# Mutating a minibinder against a transglycosylase SLT domain protein

The starting design was a 68-residue minibinder that lay with its first helix along a transglycosylase SLT domain-containing protein from unclassified Verrucomicrobiota.

Target sequence: MLALAAGFAYLAVRSGDSVYTFYEWMSPARFHQYDRLIRAVAAEHHLDPMLVKAVVWRESRFDPGKHGSHGERGLMQVSEKAANEWAHESKIDSFQVERLFDPKTNLEAGTWYLHRAFERWEAQSDPTPFALAEYNAGASRVERWSGGSGGSSIPVKQFLQNIDFPGTRKYVDSIIQRYQFYQQRGQM

Starting binder: DYNRFSSPEDAERDHFRDIVEEMLEALGAVYMMLVMIIPKTEENKKLLEKIKETYEFIKKILEELKKL

Folding the sequences together gives this model.
């Protein structure tokens, strides 16, 4: 019994994705409770809901109360500046930043910002790595890493190599891997 | 422009916090698997309680790291 349990734990640790998949399957409320909201906000902005979910996973691990180190709040770690701009464009009067702890409000603001990043990089053959890097590190840094292409396409591999914030490169890579994981299994 | 990080080191600290969260998720999965598999002897109950205590301790450390 103990030898079998130790062997299973060893394989589970080595198979990171397999352990995570098992934990997710055993804890469906935590990992799936926002799927309906994510589908709705993603559809509103013509984004893949699996991609939006991968961002939520990386940003908060589905914790709507998460406080970021730089004042980011909630499921998508939305900044006060981004949220105020979203609220203004959405004609929301008297927006209070504490509403970012509400899952629906946060997902609406965060998906709006992600959508804007996708639009900025739509000239790229694959906008996803660029939009994710912008979400994490800001448009001016991604402009620099893209060589200031101004609508010209650059290879994704070259763009990722140009990222001189290794933490941002890892952020982009981890979300794309999670997104591909959702796609390959055929469900969020 | 919504620059989250002031420096590359700032982004690296965010990445390290993410790694710790992933480790906590793995430890939680191991705990849940053990709860399902092992006999509930007094020794095994103490082992499970120590694993749970370790999980809570690392979670507390993560909360302190978020303040940095």

In the binder's N-terminal loop, R4 paired with target E59 and E72, and F5 rested against target H70 and N136. Along the first helix, binder D14, D18 and E25 faced a basic patch around target R58 and R61. Farther on, binder A29, M33 and M36 met a hydrophobic surface that included target F8, F22, Y23 and M26.

All structures and outcomes here were computed, and none was measured in an experiment. Each mutant was made from the best binder so far, called the reference, and compared with it.

## 1. E22->D

Binder E22, in the first helix, only grazed target R61. Shortening it raised predicted affinity, and the mutant became the reference. D22 formed salt bridges with target R61 and K170, while binder E12 lost its own bridge to that lysine. In this setting, the shorter side chain may have placed its charge better between the basic groups.

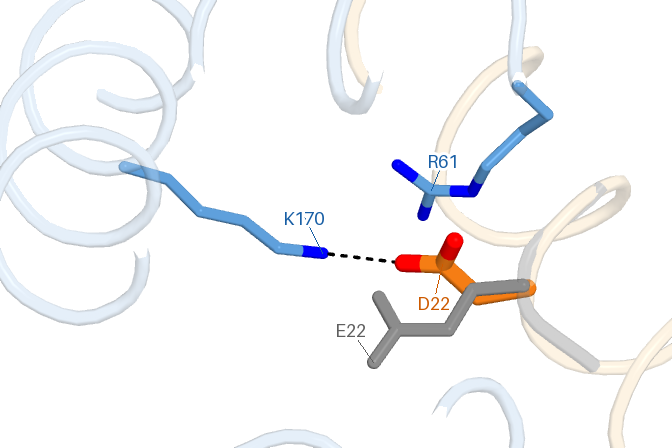
E22->D near target R61 and K170, with the old binder overlaid on the new pose, the old side chain gray, the new one orange and target residues blue. These views use one predicted model apiece and draw its polar contacts as dashes; the description keeps to bonds found in a majority of the models.

## 2. S6->L + S7->N + D18->K

Loop residues S6 and S7 lightly touched target R141, and D18 in the first helix paired with target R58. The mutant ranked far lower and was dropped. The model could not place it reliably. A lysine facing the basic patch was plausibly repelled, though the loop mutations could also have contributed.

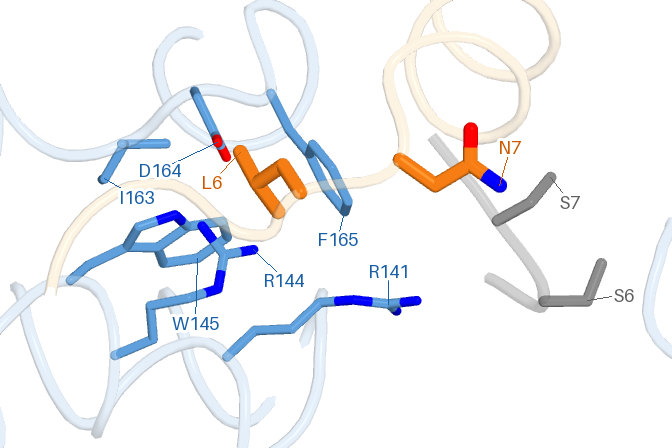
S6->L + S7->N overlaid on the earlier pose, near target R141, W145 and F165.

## 3. F5->Y + H15->Y

Loop residue F5 nestled among target H70, N136, A137 and F165, while H15 in the first helix lay against target P166 and G167. The pair was predicted to improve binding and was carried forward. Both tyrosines kept that packing, Y5 added a hydrogen bond to target N136, and binder D18 gained a salt bridge to target K170. A ring with a hydroxyl probably suited the partly polar site around Y5, but neither mutation was tested alone.

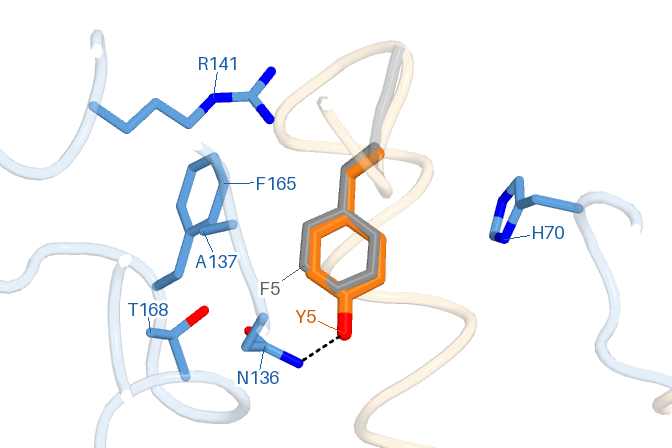
F5->Y among target H70, N136, A137, R141 and F165.

## 4. D18->N

Binder D18 now bridged target R58 and K170. With the amide in its place, predicted affinity fell sharply, so the aspartate stayed. N18 lost the salt bridges and merely brushed target R58. Because asparagine is nearly the same size as aspartate, the missing negative charge was the likely cause.

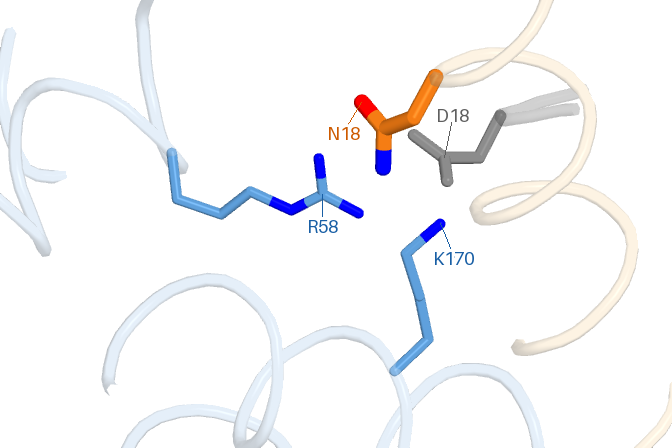
D18->N beside target R58 and K170.

## 5. D14->S

In the reference, D14 of the first helix had no consistent partner on the target. The mutant scored below the reference and was set aside. S14 grazed target H70, and binder D18 lost its bridge to target K170. The cost may have been indirect, arising through these neighboring charges.

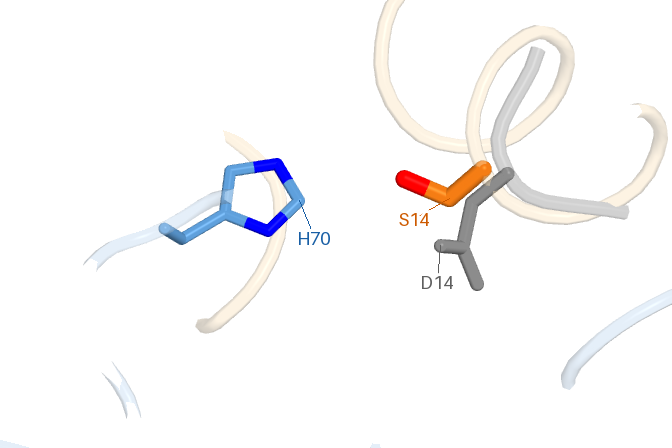
D14->S next to target H70.

## 6. K40->A

K40 sat in the loop between the binder's helices, without lasting contact with the target. The model judged the mutant much less likely to bind, and the lysine was retained. A40 did not engage the target either. Some distant packing changed, including the loss of binder Y15 against target P166, but the contacts did not explain so large a drop.

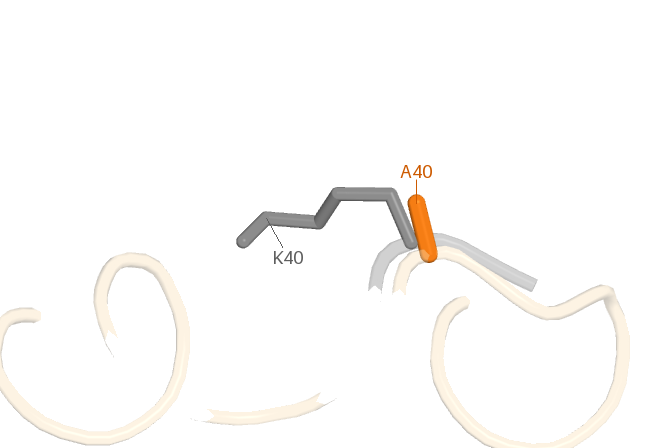
K40->A with the old binder overlaid on the new pose and no target residue close enough to draw.

## 7. F16->R + V20->I + T41->S

F16 and V20 lay in the first helix and T41 in the connecting loop, none in steady contact with the target. This mutant ranked higher and became the reference. The new side chains also stayed off the interface, although the backbone of binder D1 regained a hydrogen bond to target K81, and binder M36 met target W25. An effect on the binder's own fold was possible, but no single mutation could be credited.

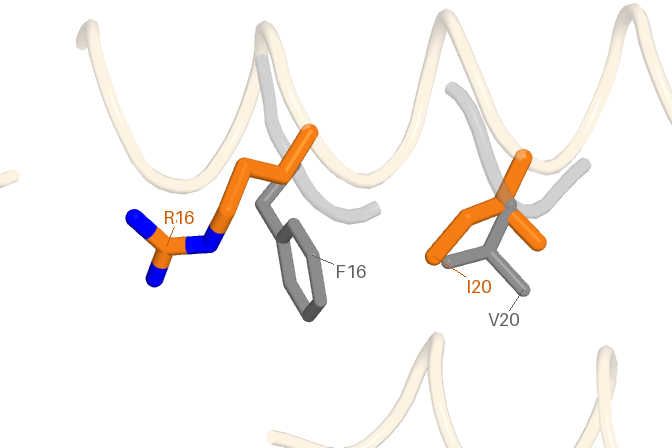
F16->R + V20->I, with no target residue near enough to show.

## 8. D14->S + D22->E

Binder D14 skimmed target S69 and H70, and D22 bridged target R61 and K170. Predicted affinity was essentially unchanged, and the reference stood. E22 kept only the bridge to target K170, which binder D18 no longer paired with. Serine at 14 and glutamate at 22 had each ranked below aspartate earlier, so their effects apparently depended on the surrounding sequence.

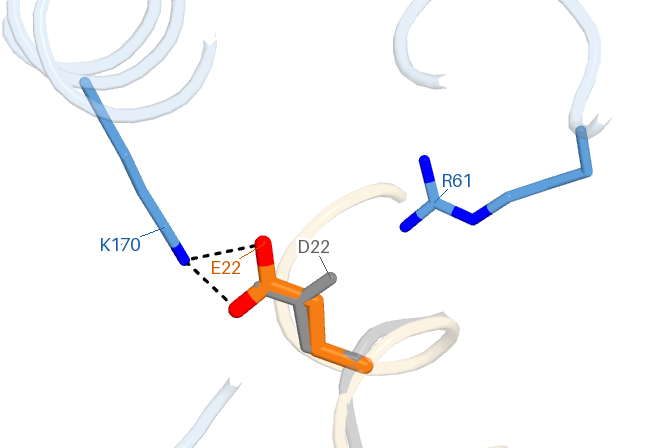
D22->E beside target R61 and K170.

## 9. R4->F + D18->N + I58->L

Loop residue R4 paired with target E59 and E72, D18 paired with target R58 and K170, and I58 in the second helix just reached target L4. The combination scored far below the reference and was discarded. No dependable binding arrangement emerged. D18->N had been very costly alone, so any further harm from the other mutations could not be separated out.

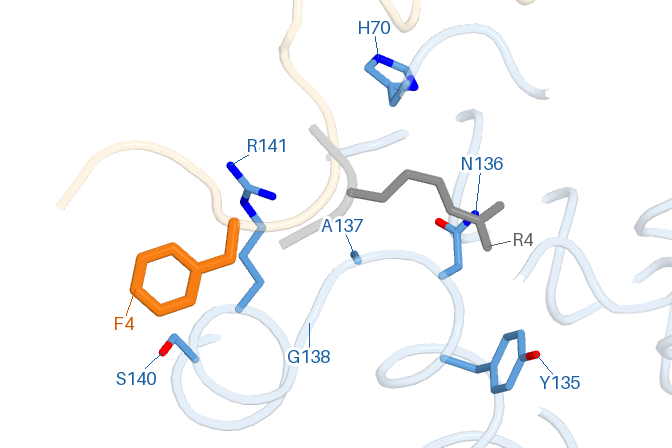
R4->F overlaid on the earlier pose, near target H70, Y135, N136 and R141.

## 10. D10->H + R17->F

In the first helix, D10 hydrogen-bonded to target H70, and R17 made glancing contact with target S69. These mutations were predicted to impair binding severely, and neither was kept. The binder's position became uncertain. Histidine may have been a poor substitute for the small hydrogen-bond acceptor at 10, or phenylalanine may have suited its polar surroundings badly.

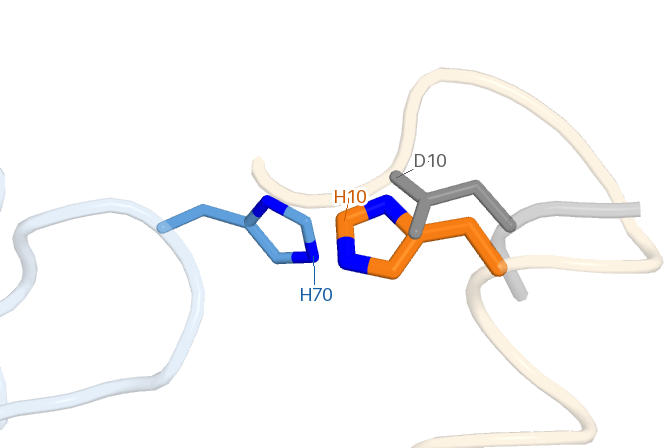
D10->H beside target H70.

## 11. M33->F + L47->M

M33, late in the first helix, leaned on target F22, whereas L47 in the second helix had no regular target contact. The mutant ranked about level with the reference and was not adopted. F33 spread across target L4, A5, F8 and F22, but binder D1 lost hydrogen bonds to target A139 and S140. The hydrophobic surface seemed to have room for a ring, with any gain perhaps offset elsewhere.

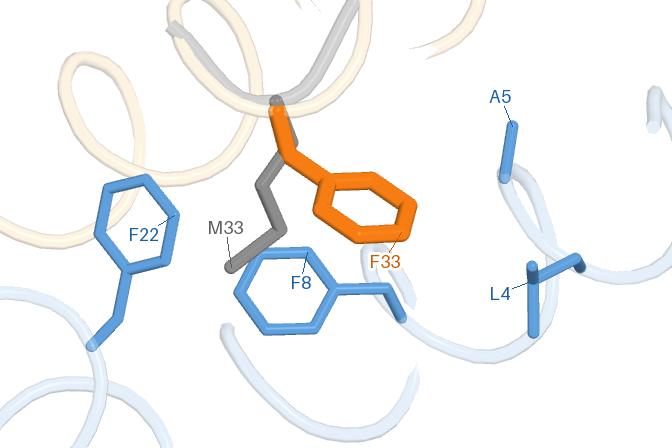
M33->F among target L4, A5, F8 and F22.

## 12. D1->E + V30->W

The binder's terminal D1 hydrogen-bonded to target K81, A139 and S140, while V30 in the first helix fitted against target L4, G7 and L11. Predicted affinity fell steeply, leaving the reference in place. E1 preserved most of the terminal contacts, but W30 had no stable contact, and nearby binder A29 parted from target F22. Tryptophan was probably too bulky for the valine's site, though its effect was not isolated.

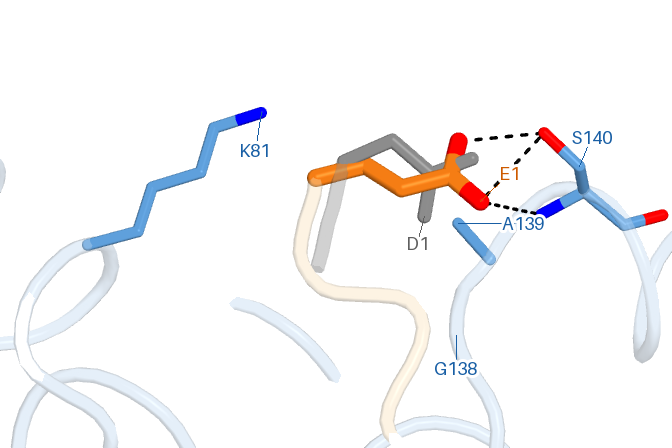
D1->E near target K81, G138, A139 and S140.

## 13. A26->G

A26, in the first helix, rested its methyl group on target F8. The mutant was about as likely to bind, by the model, and alanine remained. G26 made only faint contact with target F8, L11 and V19, so the methyl group's packing appeared to have added little.

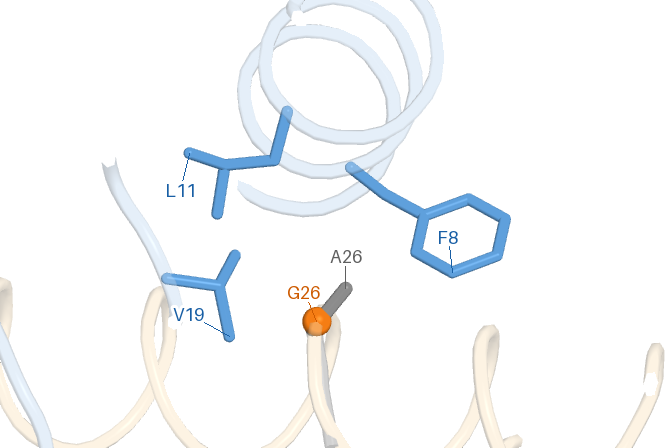
A26->G near target F8, L11 and V19.

## 14. D14->Y + T54->W

Binder D14 lay at the edge of target S69 and H70, and T54 in the second helix touched target L4. The mutant ranked lower and was not carried forward. Y14 settled against target S69 and H70 and hydrogen-bonded to the histidine, while W54 lost the threonine's contact. The lost charge at 14 or the bulk at 54 may have outweighed the new interactions.

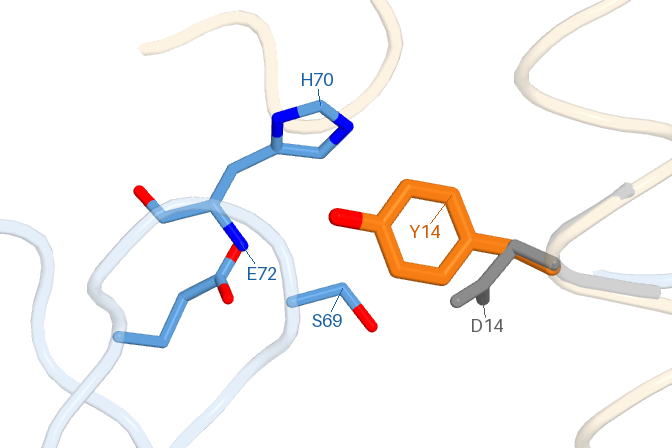
D14->Y beside target S69, H70 and E72.

## 15. R4->N + A11->Y

Binder R4 held salt bridges to target E59 and E72, and A11 in the first helix sat against target F165. This pair scored far below the reference and was rejected. The model found no convincing placement. As in mutant 9, the charge facing the target's glutamates was gone, but crowding by the tyrosine was also a plausible cause.

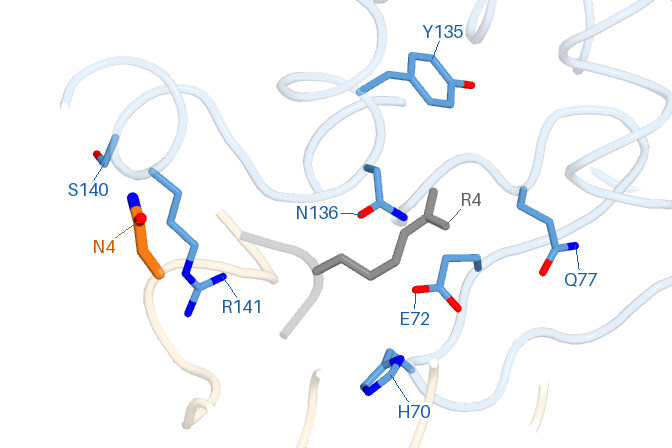
R4->N overlaid on the earlier pose, near target E72, Q77, Y135 and N136.

## 16. S6->D + E25->I

Loop residue S6 brushed target R141, while E25 in the first helix formed a salt bridge with target R61 and a backbone hydrogen bond to target Y23. The mutations were predicted to impair binding greatly, and the reference was kept. D6 still only brushed the arginine, I25 lay against target Y23, and the binder shifted, losing the bridge from D18 to target K170. Removing the acid at 25 was the likelier cause, although it was not tested separately.

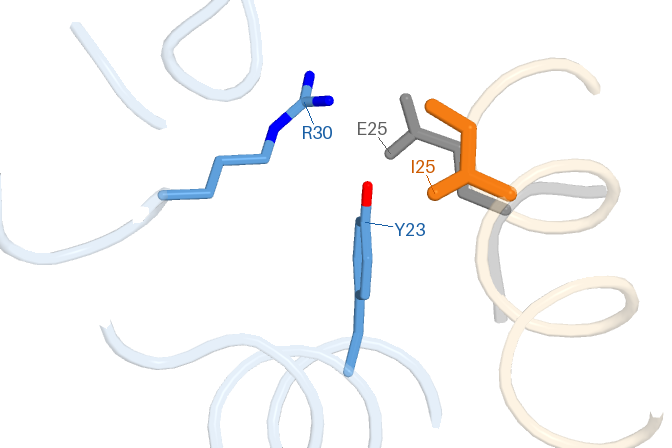
E25->I near target Y23 and R30, with the old binder overlaid on the new pose.

## The final design and what the target wants

The best design was mutant 7, which ranked far higher than the start and had a confidently predicted interface. It carried F5->Y + H15->Y + F16->R + V20->I + E22->D + T41->S.

Final binder: DYNRYSSPEDAERDYRRDIIEDMLEALGAVYMMLVMIIPKSEENKKLLEKIKETYEFIKKILEELKKL

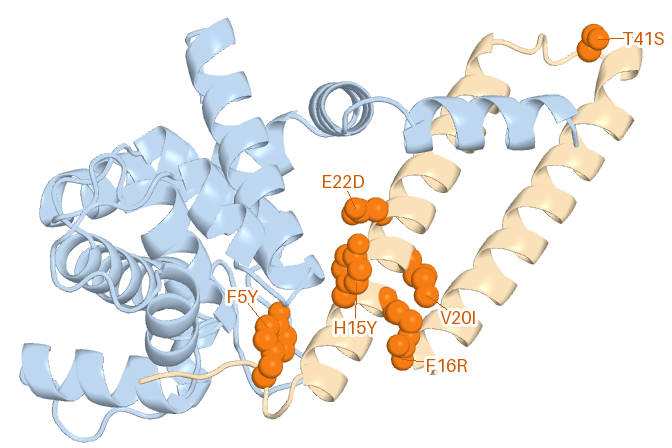
The final complex, with the target pale blue, the binder pale orange and side chains that differ from the start as orange spheres.

The predictions favored an acidic helix face opposite target R58, R61 and K170. The evidence was clearest for aspartate at binder position 18, and it supported glutamate at 25 and, depending on context, aspartate at 22. Toward the binder's N-terminus, the favored designs had arginine at 4 for the target's glutamates, aspartate at 10 for target H70, a small residue at 11 and tyrosines at 5 and 15, although these preferences all came from combined mutations. On the hydrophobic surface, a compact valine at binder position 30 appeared suitable, while 26 and 33 tolerated the changes tried.

The predictions argued against neutralizing or reversing the charges at binder positions 4, 18 and 25, and more tentatively against large aromatics at 11, 30 and 54. They also favored keeping binder K40, even though it lay outside the interface.